The starting design was a nanobody modelled against an HPr family phosphocarrier protein from Eubacteriales, resting on the target through its CDR2 and CDR3 loops.

Target sequence: MIEIQVKINSTEEALRIVKEADKLDNDVDFMNGRVMVDAKSVIGVLSSDFSKPCKIVLLAERSDPGVETFIQTIQDNILKMEDTKR

Starting nanobody: DVQLVESGGGLVQPGGSLRLSCAASGRNFRDLPFGWFRQAPGKAREFVVAINRGGVTLDAVSLEGRFTISRDNAKNTVYLQINSLRPEDTAVYYCASLGDSEEYDLEDPSSYGYWGQGTLVTVSS

Predicted complex (target, then binder):
Amino acid sequence: MIEIQVKINSTEEALRIVKEADKLDNDVDFMNGRVMVDAKSVIGVLSSDFSKPCKIVLLAERSDPGVETFIQTIQDNILKMEDTKR
Amino acid sequence: DVQLVESGGGLVQPGGSLRLSCAASGRNFRDLPFGWFRQAPGKAREFVVAINRGGVTLDAVSLEGRFTISRDNAKNTVYLQINSLRPEDTAVYYCASLGDSEEYDLEDPSSYGYWGQGTLVTVSS
Repeated sequence: MIEIQVKINSTEEALRIVKEADKLDNDVDFMNGRVMVDAKSVIGVLSSDFSKPCKIVLLAERSDPGVETFIQTIQDNILKMEDTKR
Repeated sequence: DVQLVESGGGLVQPGGSLRLSCAASGRNFRDLPFGWFRQAPGKAREFVVAINRGGVTLDAVSLEGRFTISRDNAKNTVYLQINSLRPEDTAVYYCASLGDSEEYDLEDPSSYGYWGQGTLVTVSS
């Protein structure tokens, strides 16, 4: 499980995250405070408040297909990243 | 390796402003997050501000937005703008760059692998 704290500064950045998350076979959750939505859901993510940092929870291992590419694509938004083994 | 050299410290009056510089060399500057930390006499090192490779900033809430980080990729330089200086801002200020770990937290000094030697800022009336 990979937890990524991000700061989203525009709708364009949010849509990029959704698009890139949708390319993964893994479940991807998007958290804004205590609210959790599917990171692959455009409506769910765009309805979130971006004024504060948000969290992406990637239910994957770093070695899973496409995961490293996803992280690289969003790295300009990342403030914190942790890999929690389960 | 990354080498960091701070400059711009000195004696300033309360209410004044100061800009610190951090010259970086070694690795590709554009790929690196940077942070500023400070250590007052007799106190622990404290997070001030950070900037990620995309230019997104994170500041310590307790410092009330008086500290602004910026980066100039063309000059390989990170800046710290300090406004409305107070005597309690007296400290050695350190520039730091993120380490090579795949896990990190921009507020956590243990995430930073490269540190400058520091520059002293003294605020006195």

All structures and binding effects described here were predicted, and none was measured. Numbering runs sequentially along each chain and follows no antibody scheme.

The binder's CDR3, from E102 to L106, lay along the target strand spanning L79 to D83, pairing with its backbone and reaching the loop residue R62. In CDR2, N52 and R53 met the target around Q75, D76 and I78, where a helix ends, while V56 leaned on target K7. This design was the first baseline, the best design so far, from which each mutant was made and against which it was judged.

## Mutant 1: N52->F

Introducing N52->F gave looser predicted binding. In CDR2, the asparagine had hydrogen-bonded to the backbone of target D76 and I78, and the mutant could not be placed reliably. Phenylalanine is bulkier and has no amide, so it probably suited this polar site poorly.

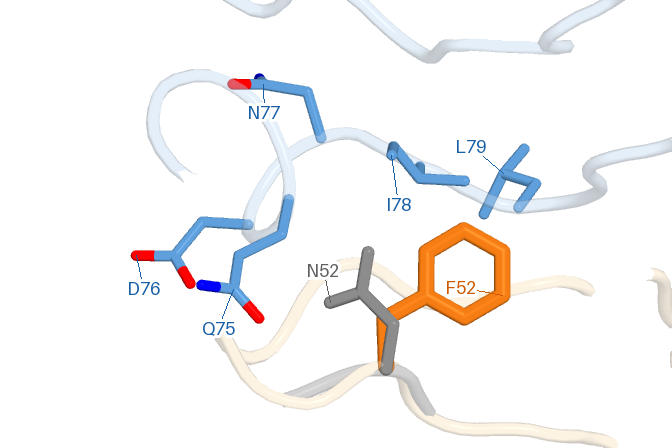
N52->F is laid onto the earlier pose near target D76 and I78, with the old side chain gray, the new one orange and target residues blue. These views use one predicted model apiece and draw its polar contacts as dashes; the text follows the consensus of the predictions, so the two can differ.

## Mutant 2: E103->A

Versus the baseline, E103->A was predicted to bind worse. This CDR3 glutamate had rested against target E82 and D83 and hydrogen-bonded to the D83 backbone, despite sharing that residue's negative charge. The alanine mutant had no dependable pose. Losing most of the side chain may have cost more than relieving the repulsion gained.

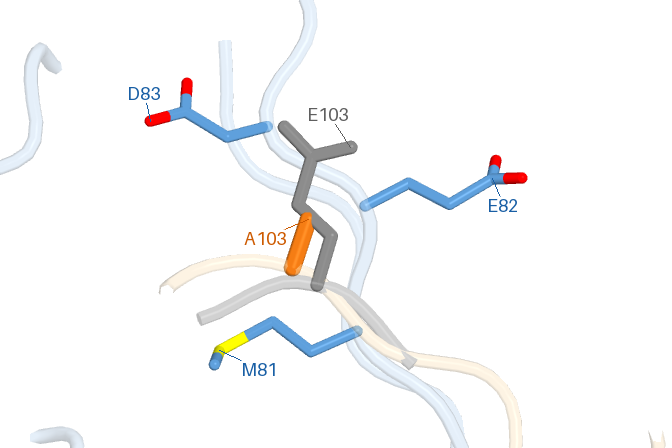
E103->A is shown beside target M81, E82 and D83.

## Mutant 3: N52->Q

After N52->Q, the computed affinity for the target was much higher. Where asparagine had bonded to the backbone of target D76 and I78, glutamine bonded to that of Q75 and I78 and lay against D76. Nearby, binder T57 gained a backbone hydrogen bond to target K7, and binder L58 settled against target L79.

Glutamine carries the same amide one carbon farther out, which plausibly let CDR2 seat more fully. This mutant became the baseline.

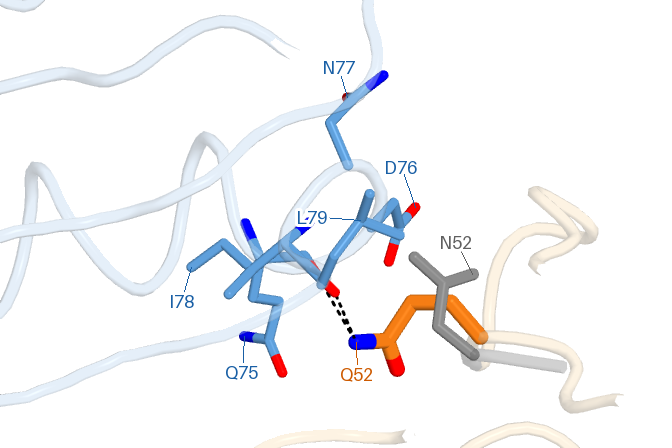
N52->Q is shown with the target stretch from Q75 to L79.

## Mutant 4: L106->T

Our model estimated that L106->T sharply diminished binding. The CDR3 leucine had both paired backbones with target L79 and packed against it, and no trustworthy pose emerged with threonine. Threonine offers the same backbone groups, so the likelier problem was a shorter, more polar side chain facing a hydrophobic partner.

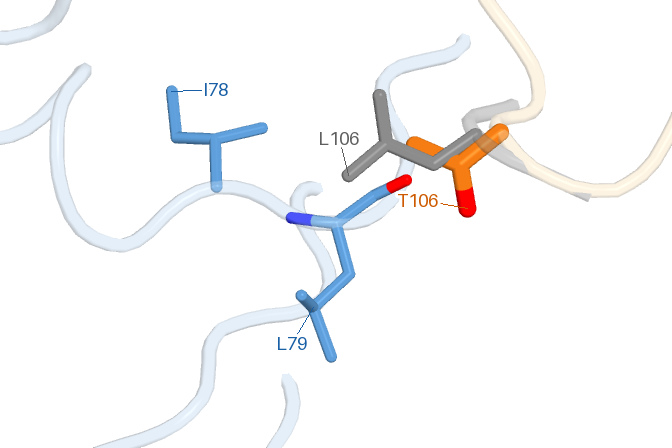
L106->T is overlaid on the earlier pose beside target I78 and L79.

## Mutant 5: Y104->L

When Y104->L was introduced, the prediction was for much looser binding. In the middle of the CDR3 contact, tyrosine had packed against target I78 and M81 and shared a backbone hydrogen bond with M81. The mutant's placement was uncertain. Since leucine is also hydrophobic, the result suggested a need for the ring's size or flat shape.

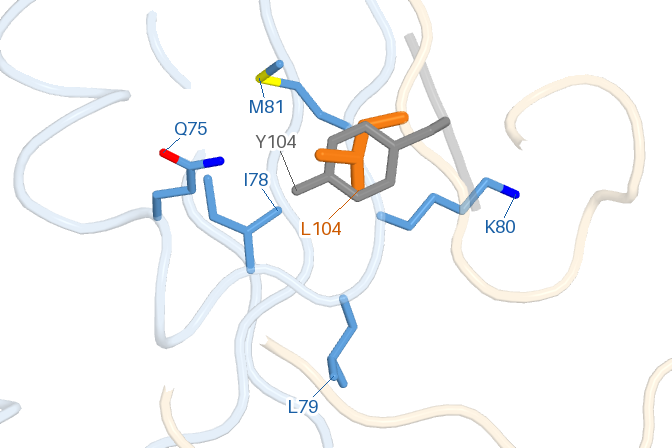
Y104->L is shown with target Q75 and I78 through M81.

## Mutant 6: V56->G

Compared with the baseline, V56->G bound far worse in the model. The CDR2 valine had leaned on target K7, whereas glycine only grazed target D76. Binder G54 gained a backbone hydrogen bond to D76, but binder T57 lost its bond to K7 and binder R53 its salt bridge with D76. Glycine removes packing surface and adds flexibility, which may explain why the effects spread along the loop.

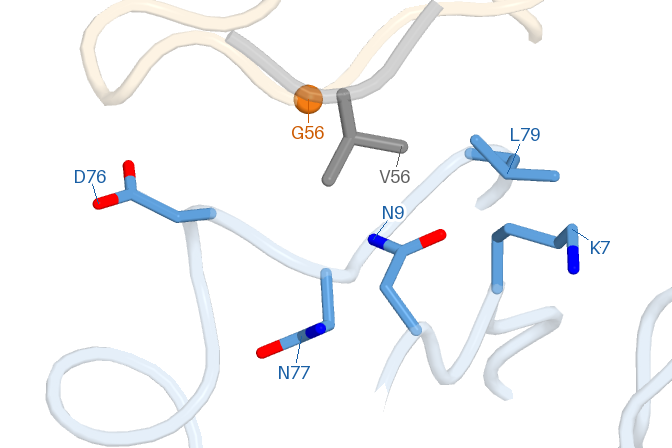
V56->G is shown among target K7, N9, D76, N77 and L79.

## Mutant 7: R30->E

After R30->E, the predicted affinity was about the same. Neither residue at this CDR1 position kept a steady contact with the target, which probably explains why even a charge reversal mattered little. The change was not carried forward.

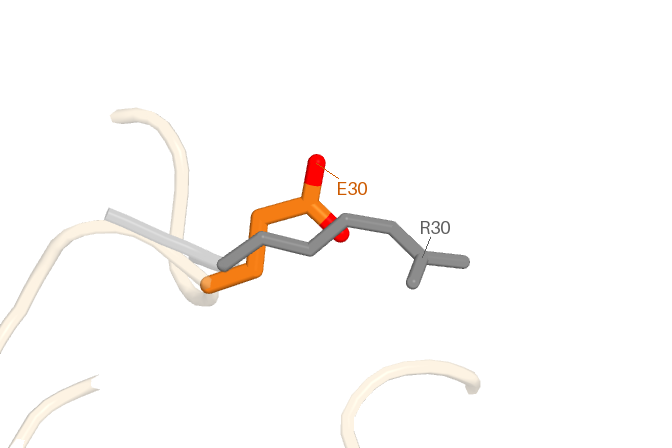
R30->E is shown with no target residue close enough to draw.

## Mutant 8: D105->N

Our model estimated that D105->N diminished binding. The CDR3 aspartate had packed against target K80 and formed a salt bridge with it, and asparagine kept only the packing. Because the two side chains are nearly the same size, this comparison pointed fairly cleanly to the value of the negative charge.

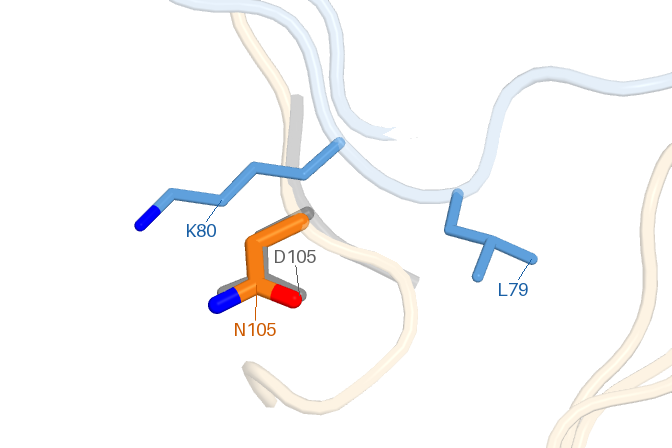
D105->N is shown next to target L79 and K80.

## Mutant 9: E102->Y + E103->I

Introducing E102->Y + E103->I left predicted binding roughly steady. In the baseline's CDR3, E102 had touched target R62 and bonded to it through the binder backbone, but sat near the like charge of target E68. Tyrosine packed against target R62, M81 and D83 and hydrogen-bonded to D83.

Next door, I103 added target M81 to the contacts with E82 and D83 but gave up the bond to the D83 backbone. Binder Q52 also lost its bond to the backbone of target Q75. Gains and losses may have cancelled, and the baseline stayed as it was.

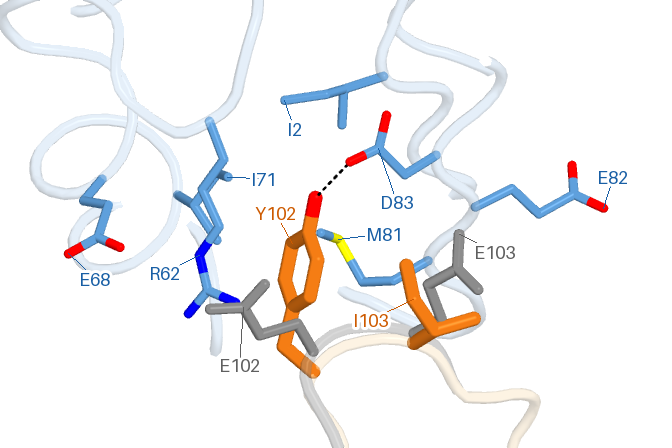
E102->Y + E103->I is shown with target residues including R62, E68, M81, E82 and D83.

## Mutant 10: T57->V + Y104->N

Versus the baseline, T57->V + Y104->N was expected to bind far worse. T57 in CDR2 had bonded to target K7 through its backbone, while Y104 in CDR3 had covered target I78 and M81. No reliable pose was found for the pair. Loss of the ring was a plausible cause, given mutant 5, but the valine's share could not be separated.

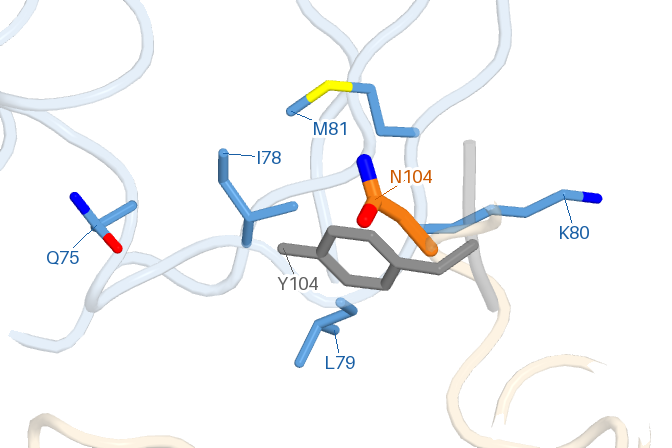
Y104->N is laid onto the earlier pose near target I78 and M81.

## Mutant 11: R53->Q + Y104->V

After R53->Q + Y104->V, the modelled affinity was much lower. R53 in CDR2 had packed against and hydrogen-bonded to target Q75 and formed a salt bridge with target D76. The second change replaced the ring facing target I78 and M81 with a small branched group. The complex could not be modelled with confidence. The missing ring might have been enough to explain the drop, so this mutant said little about R53.

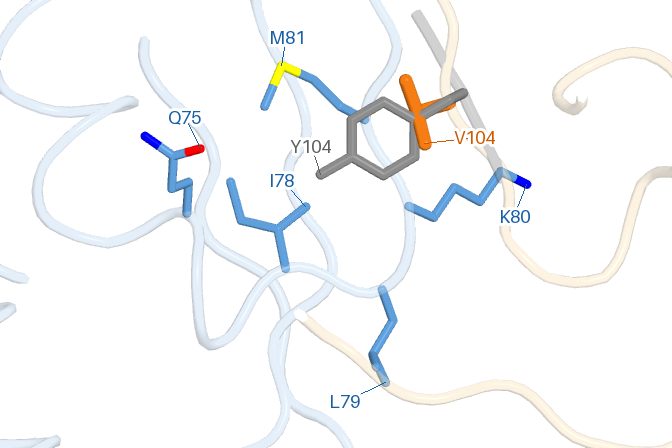
Y104->V is superimposed on the earlier pose beside target Q75 and I78 through M81.

## Mutant 12: G54->L + D105->Q

By our model's estimate, G54->L + D105->Q greatly diminished binding. G54 in CDR2 had only brushed target D76, while D105 in CDR3 had held the salt bridge with target K80. The mutant had no convincing pose. Glutamine removed the charge and leucine may have crowded or strained CDR2, but neither change was tested alone.

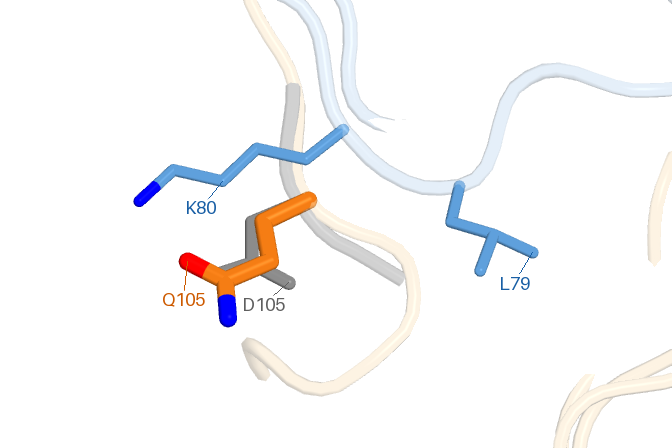
D105->Q is shown beside target L79 and K80.

## Mutant 13: E102->Y + Y104->F

With E102->Y + Y104->F introduced, predicted binding was tighter. Y102 lost the glutamate's backbone bond to target R62, but it removed the like charge near target E68 and spread across R62, I71, M81 and D83. F104 kept the backbone pairing with target M81 and the packing against I78 and M81, and added L79 and K80.

Broader packing and less repulsion could both have helped, so neither change could take the credit alone. Both joined Q52 in the new baseline.

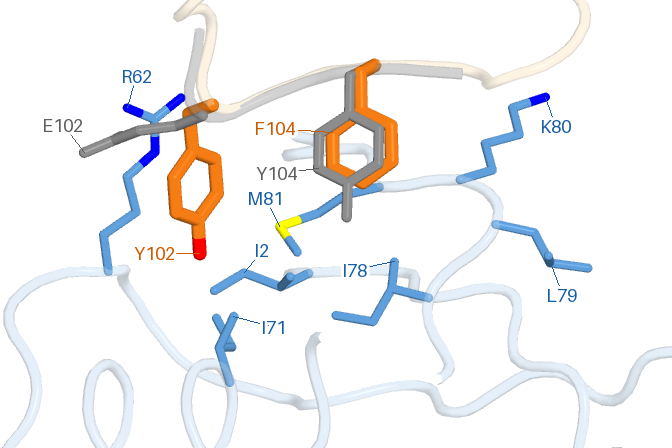
E102->Y + Y104->F is shown with target I2, R62, I71 and I78 through M81.

## Mutant 14: L58->F + F104->L

Against the new baseline, L58->F + F104->L was computed to bind far worse. In CDR2, F58 reached target K7, N77 and I78 as well as the leucine's partner, L79. In CDR3, L104 kept the backbone bond to target M81 but lost the ring's packing from I78 to M81.

Binder G54 and V56 gained backbone bonds to target D76, and V56 shifted its packing from K7 to D76. Binder R53 lost its salt bridge, and binder E103 its packing against target E82. The added CDR2 contacts apparently could not make up for the ring, although F58 may have carried its own cost.

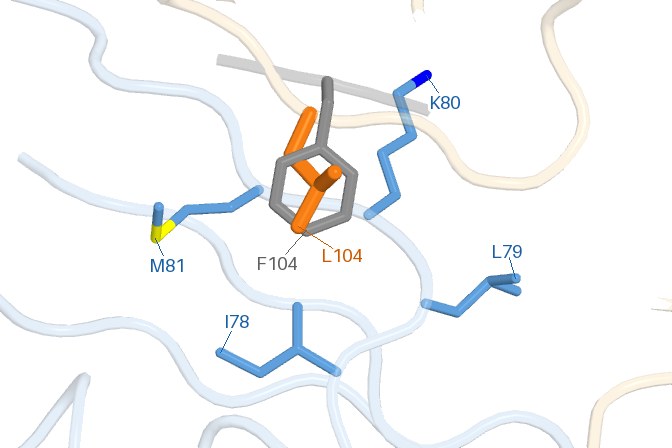
F104->L is shown against target I78, L79, K80 and M81.

## Mutant 15: Q52->I

After Q52->I, the predicted affinity was much lower. The CDR2 glutamine had bonded to the backbone of target Q75 and I78, and with isoleucine the binder's position became uncertain. Like phenylalanine earlier, isoleucine cannot make side-chain hydrogen bonds, which strengthened the case for an amide here.

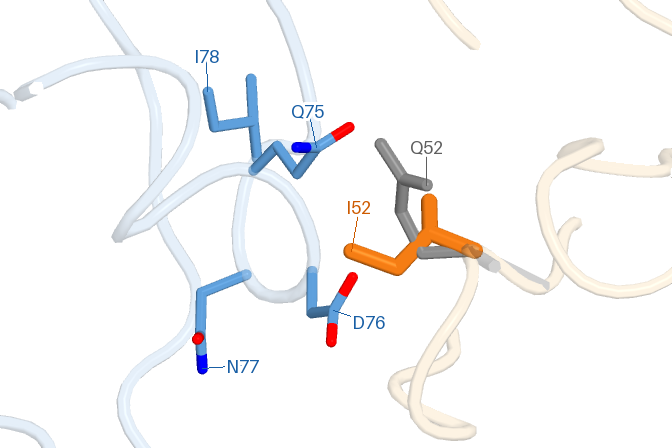
Q52->I is laid onto the earlier pose by target Q75 through I78.

## Mutant 16: R53->T

Our model estimated that R53->T boosted binding. Arginine had lain against target Q75 and D76, with a hydrogen bond to the first and a salt bridge to the second, while threonine made only glancing contact with either. However, binder G54, G55 and V56 all gained backbone hydrogen bonds to D76. The smaller residue may have let CDR2 close around that aspartate, outweighing the lost contacts. The change was kept.

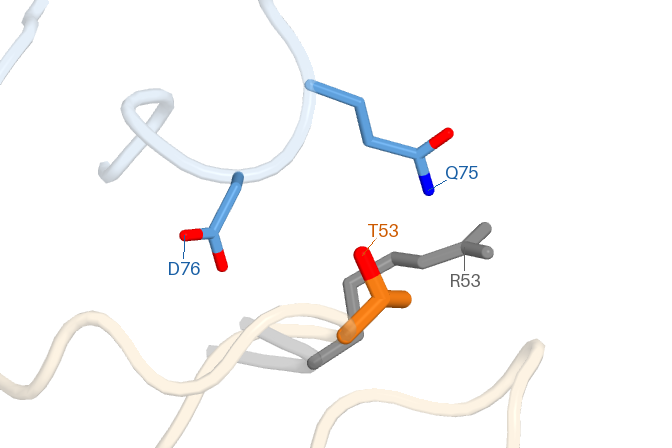
R53->T is shown beside target Q75 and D76.

## The final design and what the target wants

The best design carried N52->Q + R53->T + E102->Y + Y104->F. It was predicted to bind far better than the start, with a confidently modelled interface.

Final nanobody: DVQLVESGGGLVQPGGSLRLSCAASGRNFRDLPFGWFRQAPGKAREFVVAIQTGGVTLDAVSLEGRFTISRDNAKNTVYLQINSLRPEDTAVYYCASLGDSYEFDLEDPSSYGYWGQGTLVTVSS

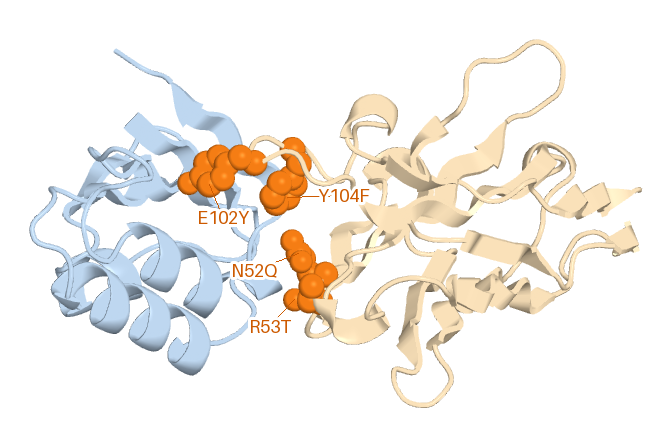
The final complex is shown with the target pale blue, the binder pale orange and the side chains that differ from the start as orange spheres.

Along the target strand, the predictions favored a CDR3 that paired backbones and added matching side chains: an aromatic ring at binder position 104 over target I78 to M81, aspartate at 105 for target K80, and leucine at 106 against target L79. Tyrosine at binder position 102 was favored together with F104, and glutamate at 103 did better than alanine.

In CDR2, they favored glutamine at 52 to reach the target backbone, threonine at 53 with the following loop backbone bonding to target D76, and valine at 56 against target K7. The binder changes to avoid were hydrophobic residues at 52, glycine at 56, loss of the charge at 105, a small polar residue at 106 and, most consistently, loss of the ring at 104.